The binder covered a surface of helices, strands and loops on a YkgJ family cysteine cluster protein, running from a strand edge, across a patch of cysteines and aromatic rings, to a helix bearing a glutamate.

Target sequence: MCLRLSQEDAMDKNNDSTQTSKSLPWYKEGLRFQCTECGKCCTGSPGYVWITELEMQAVAKLLKMSLEMFKKKYTRQRENRYSLIEKKNFNNEYDCIFLKDKKCSIYQERPRQCRTFPWWKENLASEESWKAAAQYCEGIHEEAALVPYEKIEQQLHLNQNSLIQKS

Starting 72-residue minibinder: QDYAERLRAAARRLRRRGGFSLEEIERELQRLAQRMERIGRRYLPRRFARYMGALLEAMIRLVLQEVQQQQQ

A model of the two together, with the target as the first chain:
């Protein structure tokens, strides 16, 4: 059975203004993060940027093209899901098709996967998990803005699907 | 499915069967994590590729700490 995704539908309204100390996660005091737009997450190892139908519509509108043309030019399918395509660069690394001059050219309409990083359950499982992510993300550092617990939870619930397929 | 939950379920199964040291439980969690990493790479979100190994090690450590606390 897949993970239950209905948590965002069920109870978010009751959690936005109150907390119980017995159920609070280790990050209850917030975490420091601010994206530096360094582009490092848009290149490197091959992988997937999963994108939904609604998200494709938004990017297509930004680029002033039809959804059909967007799917044809910028996406590939795998197991009933769409991913943005990538291109191999000179260093045998893989660039997201929208990486331009070390920046994401569709930043304001980034797919949920990109928009909610680093607020993924895998990164938030423990302090050690968070430190592992911090080694590879410039935006996680002590001088970054404090992101309060409630906002972390909102981002986490937006991305409740596992980003890594079950076996 | 959540990697941490799968590691917890495996640890619970070994505890219920009995006769396993913490070291034996750790080894089985490491084997499970290696299998999950190989399978997960087929669909890996780009950002995980750089630190998935470290992330799985952190999850194993968390689960082993939980097992130790339950044995006290």
């Amino acid at each position: 059975m897949c993970l239950r995704l209905s948590q965002e539908d069920a109870m978010d309204k009751n959690n936005d203004s109150t907390q119980t100390s017995k159920s609070l996660p280790w990050y209850k005091e917030g975490l420091r993060f601010q994206c530096t737009e360094c582009g490092k997450c848009c290149t490197g190892s091959p992988g997937y940027v999963w994108i939904t139908e609604l998200e494709m519509q938004a990017v297509a509108k930004l680029l002033k093209m039809s959804l059909e043309m967007f799917k044809k030019k910028y996406t590939r399918q795998r197991e009933n899901r769409y991913s943005l395509i990538e291109k191999k660069n000179f260093n045998n690394e893989y660039d997201c098709i929208f990486l331009k001059d070390k920046k994401c050219s569709i930043y304001q309409e980034r797919p949920r996967q990109c928009r909610t990083f680093p607020w993924w359950k895998e990164n938030l499982a423990s302090e050690e998990s968070w430190k592992a992510a911090a080694q590879y993300c410039e935006g996680i550092h002590e001088e970054a803005a404090l992101v309060p617990y409630e906002k972390i939870e909102q981002q986490l619930h937006l991305n409740q699907n596992s980003l890594i397929q079950k076996s | 499915q959540d990697y941490a939950e799968r590691l917890r379920a495996a640890a619970r199964r070994l505890r219920r069967r009995g006769g396993f040291s913490l070291e034996e439980i750790e080894r089985e969690l490491q084997r499970l994590a290696q299998r999950m990493e190989r399978i997960g790479r087929r669909y890996l979100p780009r950002r995980f590729a750089r630190y998935m190994g470290a992330l799985l090690e952190a999850m194993i450590r968390l689960v082993l700490q939980e097992v130790q606390q339950q044995q006290q």

All structures and binding effects here came from computation rather than measurement. Each round mutated the template, meaning the best binder so far, and was judged against it.

## Round 1: p.Arg47His

Binder Arg47, in the loop between helices 2 and 3, lay against target Cys41, Cys114, Phe117 and Trp120. With p.Arg47His, predicted binding improved, and this became the template. Histidine kept those neighbours and hydrogen-bonded to target Gln113, while binder Arg46 gained bonds to the target backbone at Cys41 and Thr43. A compact polar ring probably suited the site and helped settle its neighbour.

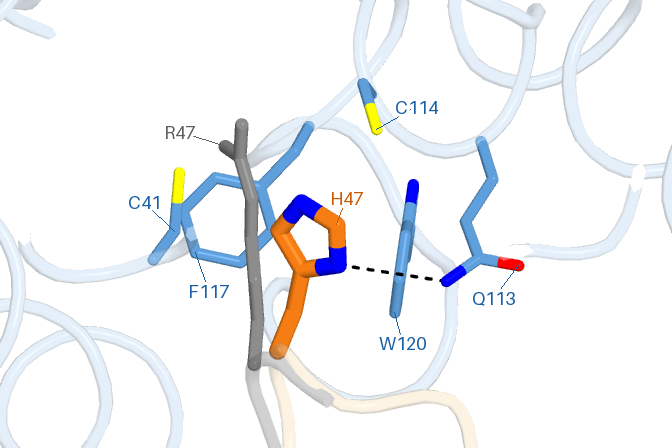
p.Arg47His (old side chain gray, new orange) beside target Cys41, Gln113 and Trp120 (blue). Throughout, dashed lines are the polar contacts of just the one model drawn; the discussion ignores those that don't recur across predictions.

## Round 2: p.Ala49Tyr and p.Arg50Ser

In the same loop, Ala49 touched target Ser45, and Arg50 met target Tyr136 and salt-bridged to Glu93. Together, the mutations yielded a far looser predicted binder, with no reliable placement. Crowding or loss of the bridge could have been responsible.

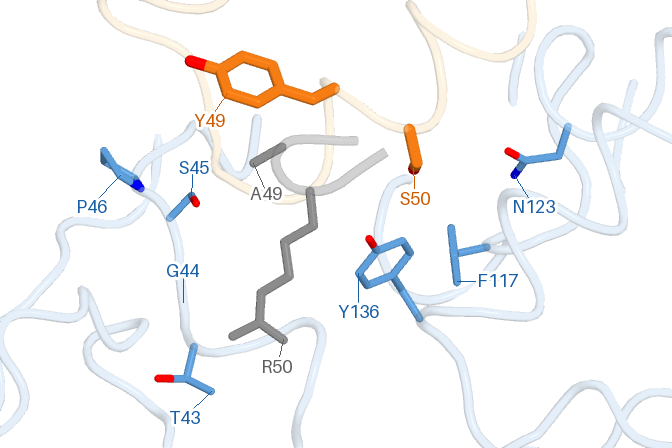
p.Ala49Tyr and p.Arg50Ser overlaid on the earlier pose, near target Ser45 and Tyr136.

## Round 3: p.Tyr43Trp

Tyr43, on binder helix 2, rested against target Trp50, Arg78 and Glu79, hydrogen-bonding to the glutamate. The computed effect of p.Tyr43Trp was strongly negative, and no trustworthy complex emerged. Tryptophan's larger ring, lacking the hydroxyl, may have fitted poorly.

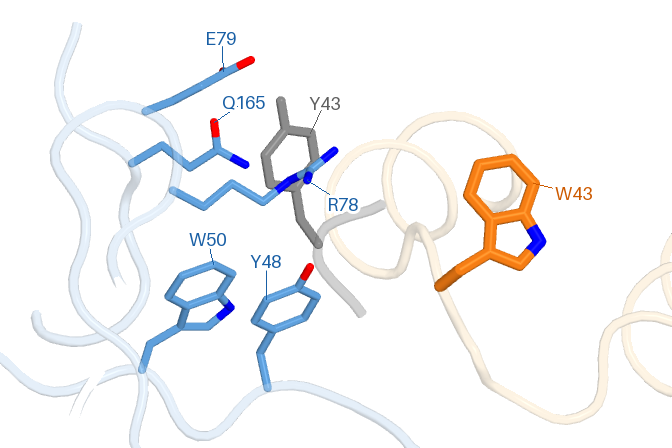
p.Tyr43Trp overlaid on the earlier pose, near target Trp50, Arg78 and Glu79.

## Round 4: p.Tyr43Asn

A small amide replaced the same tyrosine beside target Trp50 and Glu79. For predicted binding, p.Tyr43Asn was severely detrimental, leaving the binder's position uncertain. Polarity alone apparently could not substitute for tyrosine's shape and reach.

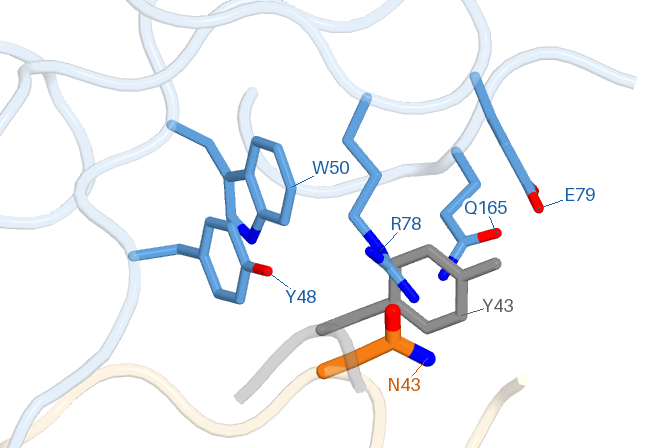
p.Tyr43Asn overlaid on the earlier pose, near target Trp50 and Glu79.

## Round 5: p.Arg41Tyr

Arg41, on binder helix 2, only grazed target Tyr48. With p.Arg41Tyr, modelled binding weakened sharply, and no dependable pose remained. So marginal a contact did not explain the loss.

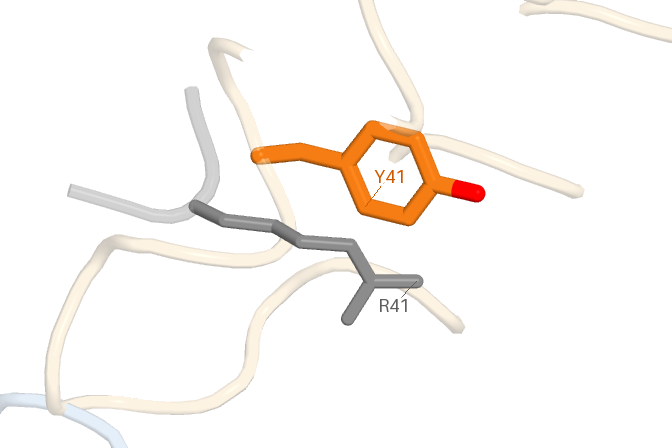
p.Arg41Tyr overlaid on the earlier pose, with no target residue close enough to draw.

## Round 6: p.His47Met and p.Phe48Gln

In the binder loop, His47 bonded to target Gln113, while Phe48 leaned on target Trp120 and Glu122. The pair of mutations yielded a looser predicted binder. Methionine lost the bond and shifted toward target Tyr136 and Cys137, and glutamine kept only Trp120. Binder Arg46 also lost its bonds to target Cys41 and Thr43. Either mutation could have contributed.

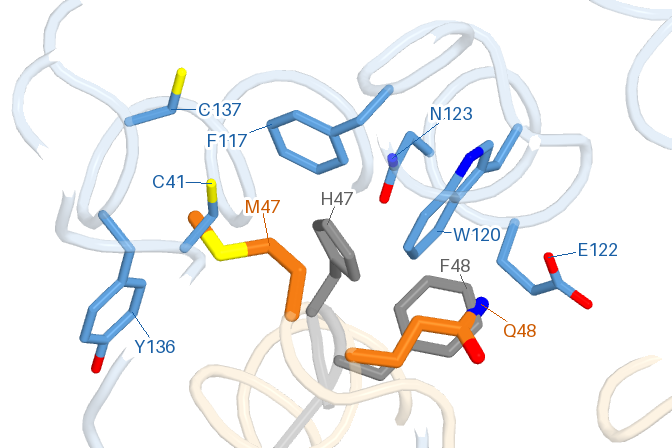
p.His47Met and p.Phe48Gln with target Trp120, Glu122, Tyr136 and Cys137.

## Round 7: p.His47Ile and p.Ala49Leu

Branched hydrophobic residues replaced binder His47, the partner of target Gln113, and binder Ala49, next to target Ser45. Their predicted effect was strongly negative. The complex could not be modelled reliably, and a missing hydrogen bond and added bulk were both plausible causes.

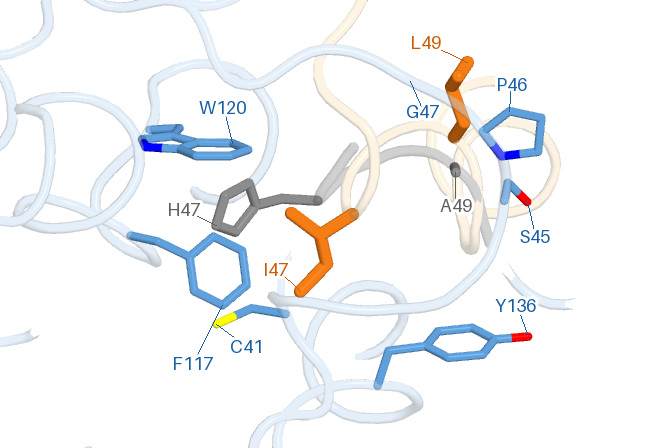
p.His47Ile and p.Ala49Leu with target Cys41, Ser45 and Trp120.

## Round 8: p.Pro45Ala

Pro45, in the binder loop, nestled against target Gln113 and Trp120. As far as computed binding went, p.Pro45Ala was highly detrimental, with no convincing bound arrangement. Proline restricts backbone rotation, so its ring probably shaped the loop as well as fitting this spot.

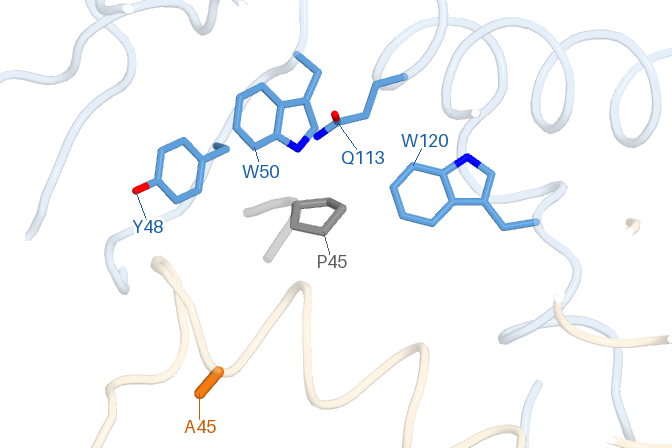
p.Pro45Ala overlaid on the earlier pose, near target Gln113 and Trp120.

## Round 9: p.Tyr51Gln

Tyr51, at the end of the binder loop, hydrogen-bonded to target Asn123 and covered Ala132, Ala133 and Tyr136. With p.Tyr51Gln, predicted binding weakened greatly, and the pose became uncertain. Glutamine can form hydrogen bonds, but likely could not replace a broad ring on this largely nonpolar patch.

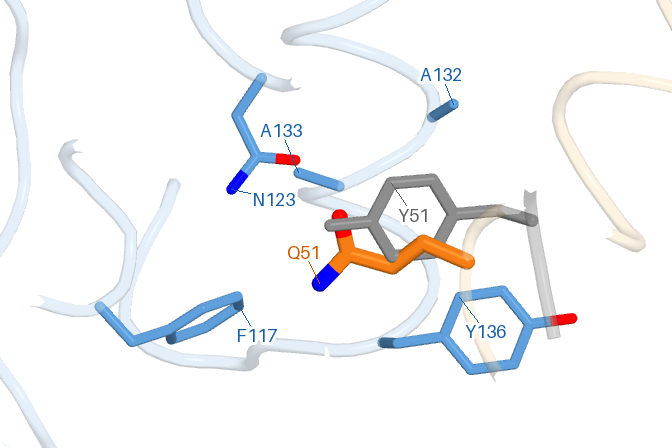
p.Tyr51Gln with target Asn123, Ala132, Ala133 and Tyr136.

## Round 10: p.Ala58His

Ala58, on binder helix 3, sat against target Glu128 and Ser129. Histidine there yielded a much looser modelled binder that could not be placed reliably. The helices may have approached too closely to admit a ring.

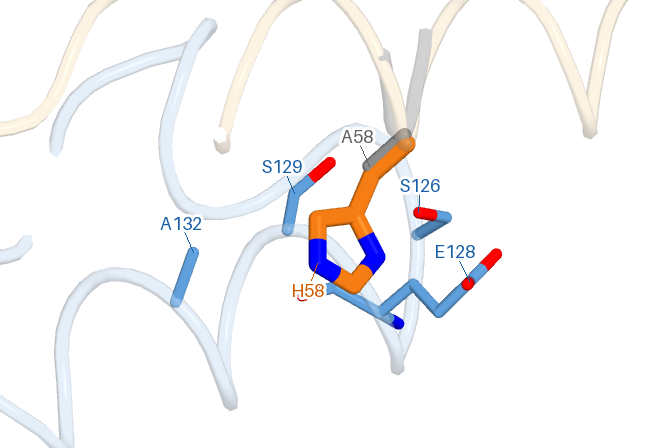
p.Ala58His overlaid on the earlier pose, near target Glu128 and Ser129.

## Round 11: p.Leu62Arg

One turn along, binder Leu62 touched target Ala125 and Ser126. The predicted effect of p.Leu62Arg was positive, and it joined His47 in the template. Arginine kept Ser126 and reached target Glu128, although binder Arg61 lost its packing there. A positive charge near that acid plausibly helped, even without a salt bridge from the new residue.

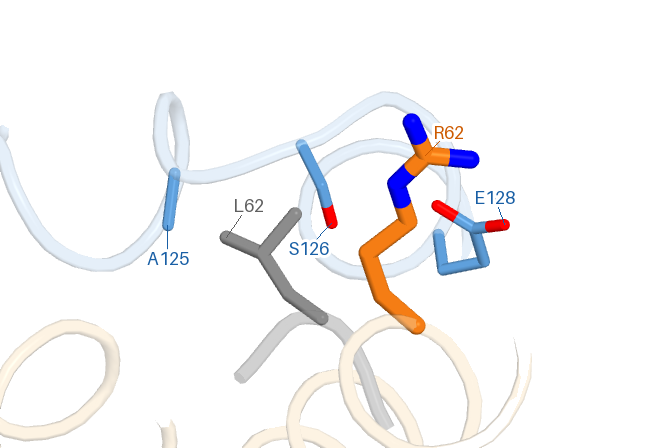
p.Leu62Arg with target Ala125, Ser126 and Glu128.

## Round 12: p.Tyr43Val

In this template, binder Tyr43 still contacted target Trp50 and hydrogen-bonded to Glu79. For modelled binding, p.Tyr43Val was detrimental. Valine touched both residues and preserved the backbone bond to Trp50, but lost the bond to Glu79, suggesting that tyrosine's hydroxyl contributed.

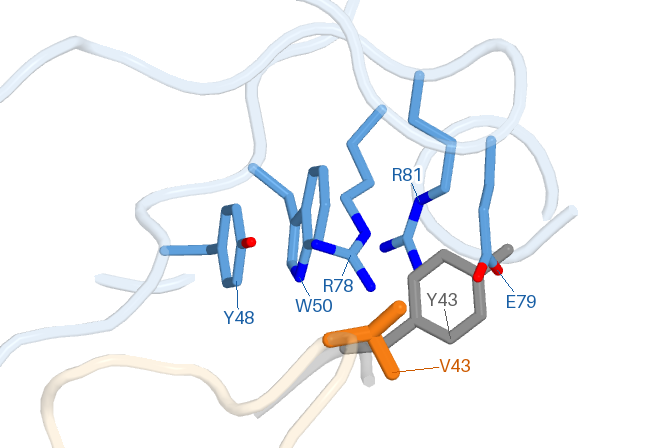
p.Tyr43Val with target Trp50, Arg78 and Glu79.

## Round 13: p.His47Met

Methionine replaced binder His47 beside target Gln113 and Cys114, this time alone. With p.His47Met, predicted binding weakened greatly. It touched target Cys41, Phe117 and Trp120 but lost Gln113 and Cys114, and binder Arg46 again gave up its bonds to target Cys41 and Thr43. Hydrophobic contact apparently could not compensate for that polar network.

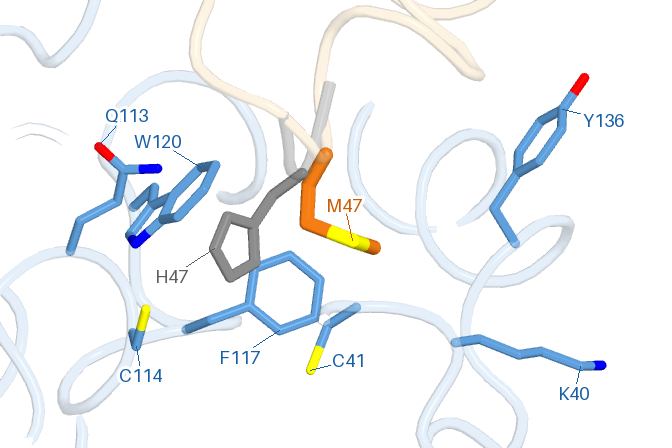
p.His47Met with target Cys41, Gln113, Phe117 and Trp120.

## Round 14: p.Met52Phe and p.Gln65Arg

On binder helix 3, Met52 had no lasting target contact, and Gln65 just brushed target Glu128. The two mutations yielded a far tighter predicted binder, which became the template. Binder Arg65 and Arg62 both formed salt bridges with Glu128, and binder Tyr3 reached target Glu122. Charge pairing was a likely contributor, but Phe52, despite making no consistent target contact, might have helped through internal packing. Neither mutation was tested alone.

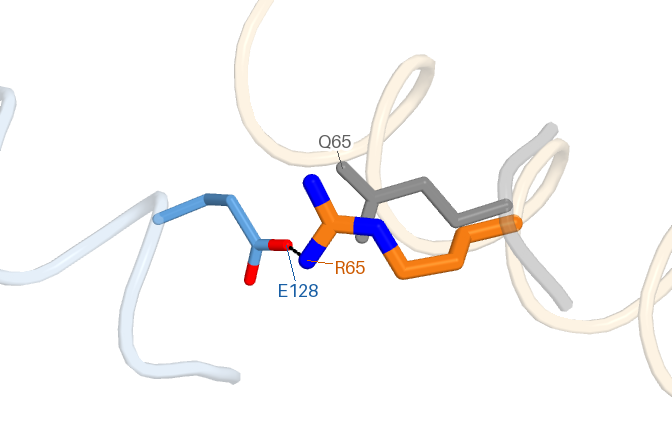
p.Gln65Arg with target Glu128.

## Round 15: p.Arg50Lys

Binder Arg50 paired with target Glu93 and lay against Tyr136. The computed effect of p.Arg50Lys was about neutral, so the template kept arginine. Lysine retained Tyr136 without the salt bridge, suggesting that the bridge was dispensable when a long, positive side chain remained.

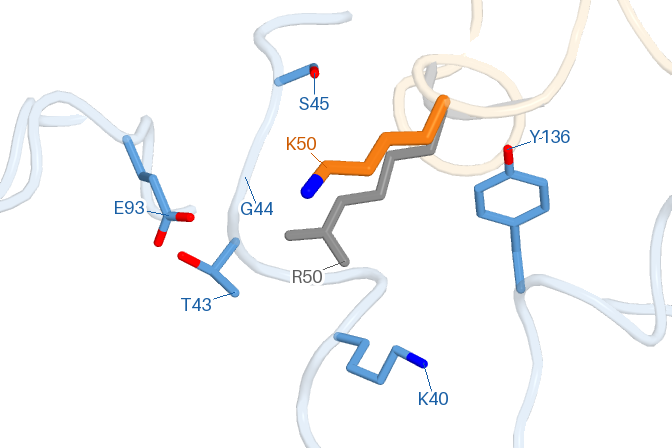
p.Arg50Lys with target Glu93 and Tyr136.

## Round 16: p.His47Gln

An amide replaced the ring of binder His47, which bonded to target Gln113. As far as predicted binding went, p.His47Gln was roughly neutral, and histidine stayed. Glutamine kept that bond and touched target Cys41, Phe117 and Trp120. Preserving the polar link apparently mattered more than losing contact with target Cys114, or binder Arg46's bond to Cys41.

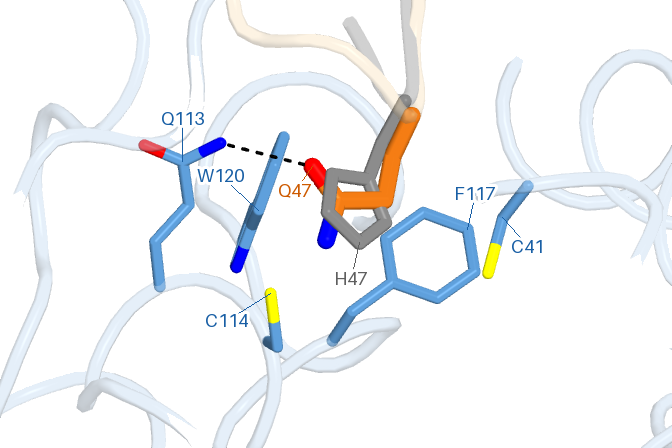
p.His47Gln with target Cys41, Gln113 and Cys114.

## Round 17: p.His47Phe

A nonpolar ring took the place of binder His47 against target Gln113 and Trp120. With p.His47Phe, modelled binding weakened sharply. Phenylalanine left both for target Lys40, Tyr136 and Cys137, and binder Arg46 lost its bond to target Cys41. The site seemed to value hydrogen bonding over aromaticity.

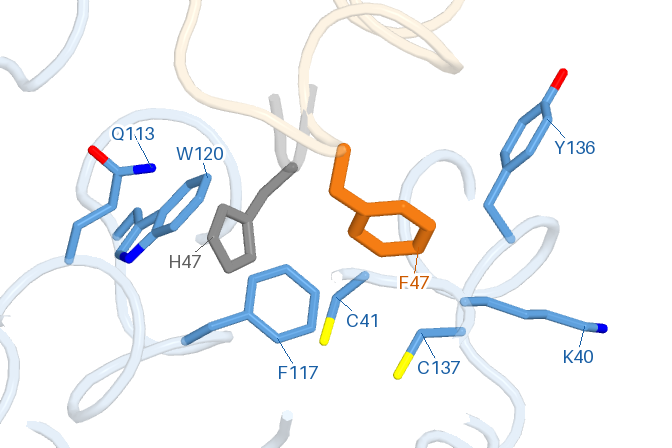
p.His47Phe with target Lys40, Gln113, Tyr136 and Cys137.

## Round 18: p.Pro45Tyr

Tyrosine replaced binder Pro45 where it met target Gln113 and Trp120. This yielded a far looser predicted binder with no credible pose. Since alanine had also fared badly, proline's particular geometry probably mattered more than size.

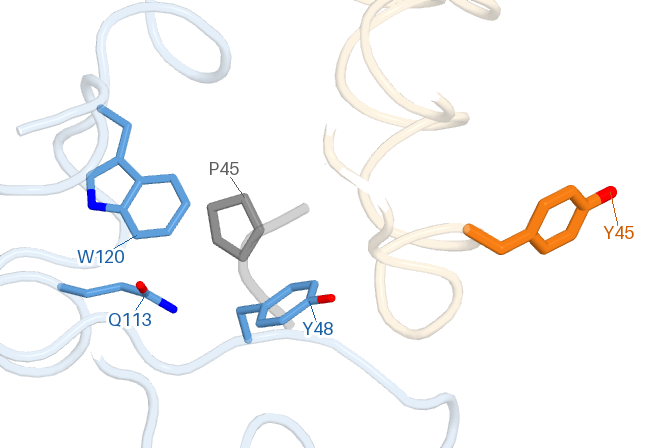
p.Pro45Tyr overlaid on the earlier pose, near target Tyr48, Gln113 and Trp120.

## What the predictions favored

The best design came from round 14. It carried p.Arg47His, p.Met52Phe, p.Leu62Arg and p.Gln65Arg, had a confidently modelled interface, and was predicted to bind far better than the start.

Its sequence: QDYAERLRAAARRLRRRGGFSLEEIERELQRLAQRMERIGRRYLPRHFARYFGALLEAMIRRVLREVQQQQQ

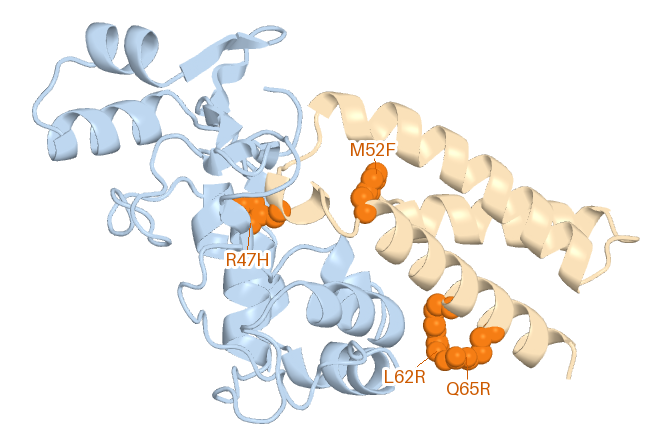
The final complex, with the target pale blue, the binder pale orange and side chains differing from the start as orange spheres.

The predictions favored a closely fitted binder loop, with proline at 45 and histidine or glutamine at 47 to hydrogen-bond with target Gln113. Between them, Arg46 bonded extensively to the target backbone and paired with target Glu86, though it was never varied. Tyrosines at binder positions 43 and 51 flanked this core, each combining ring packing with a hydrogen bond, while position 50 accepted arginine or lysine. On helix 3, the favored arrangement set arginines at 62 and 65 against target Glu128, with Arg65 tested only alongside Phe52.

The changes to avoid, by these predictions, were nonpolar residues at binder position 47, replacement of Tyr43, Pro45 or Tyr51, and bulky rings at 41 or 58. Larger residues at 49 also looked risky, although that evidence came only from paired mutations.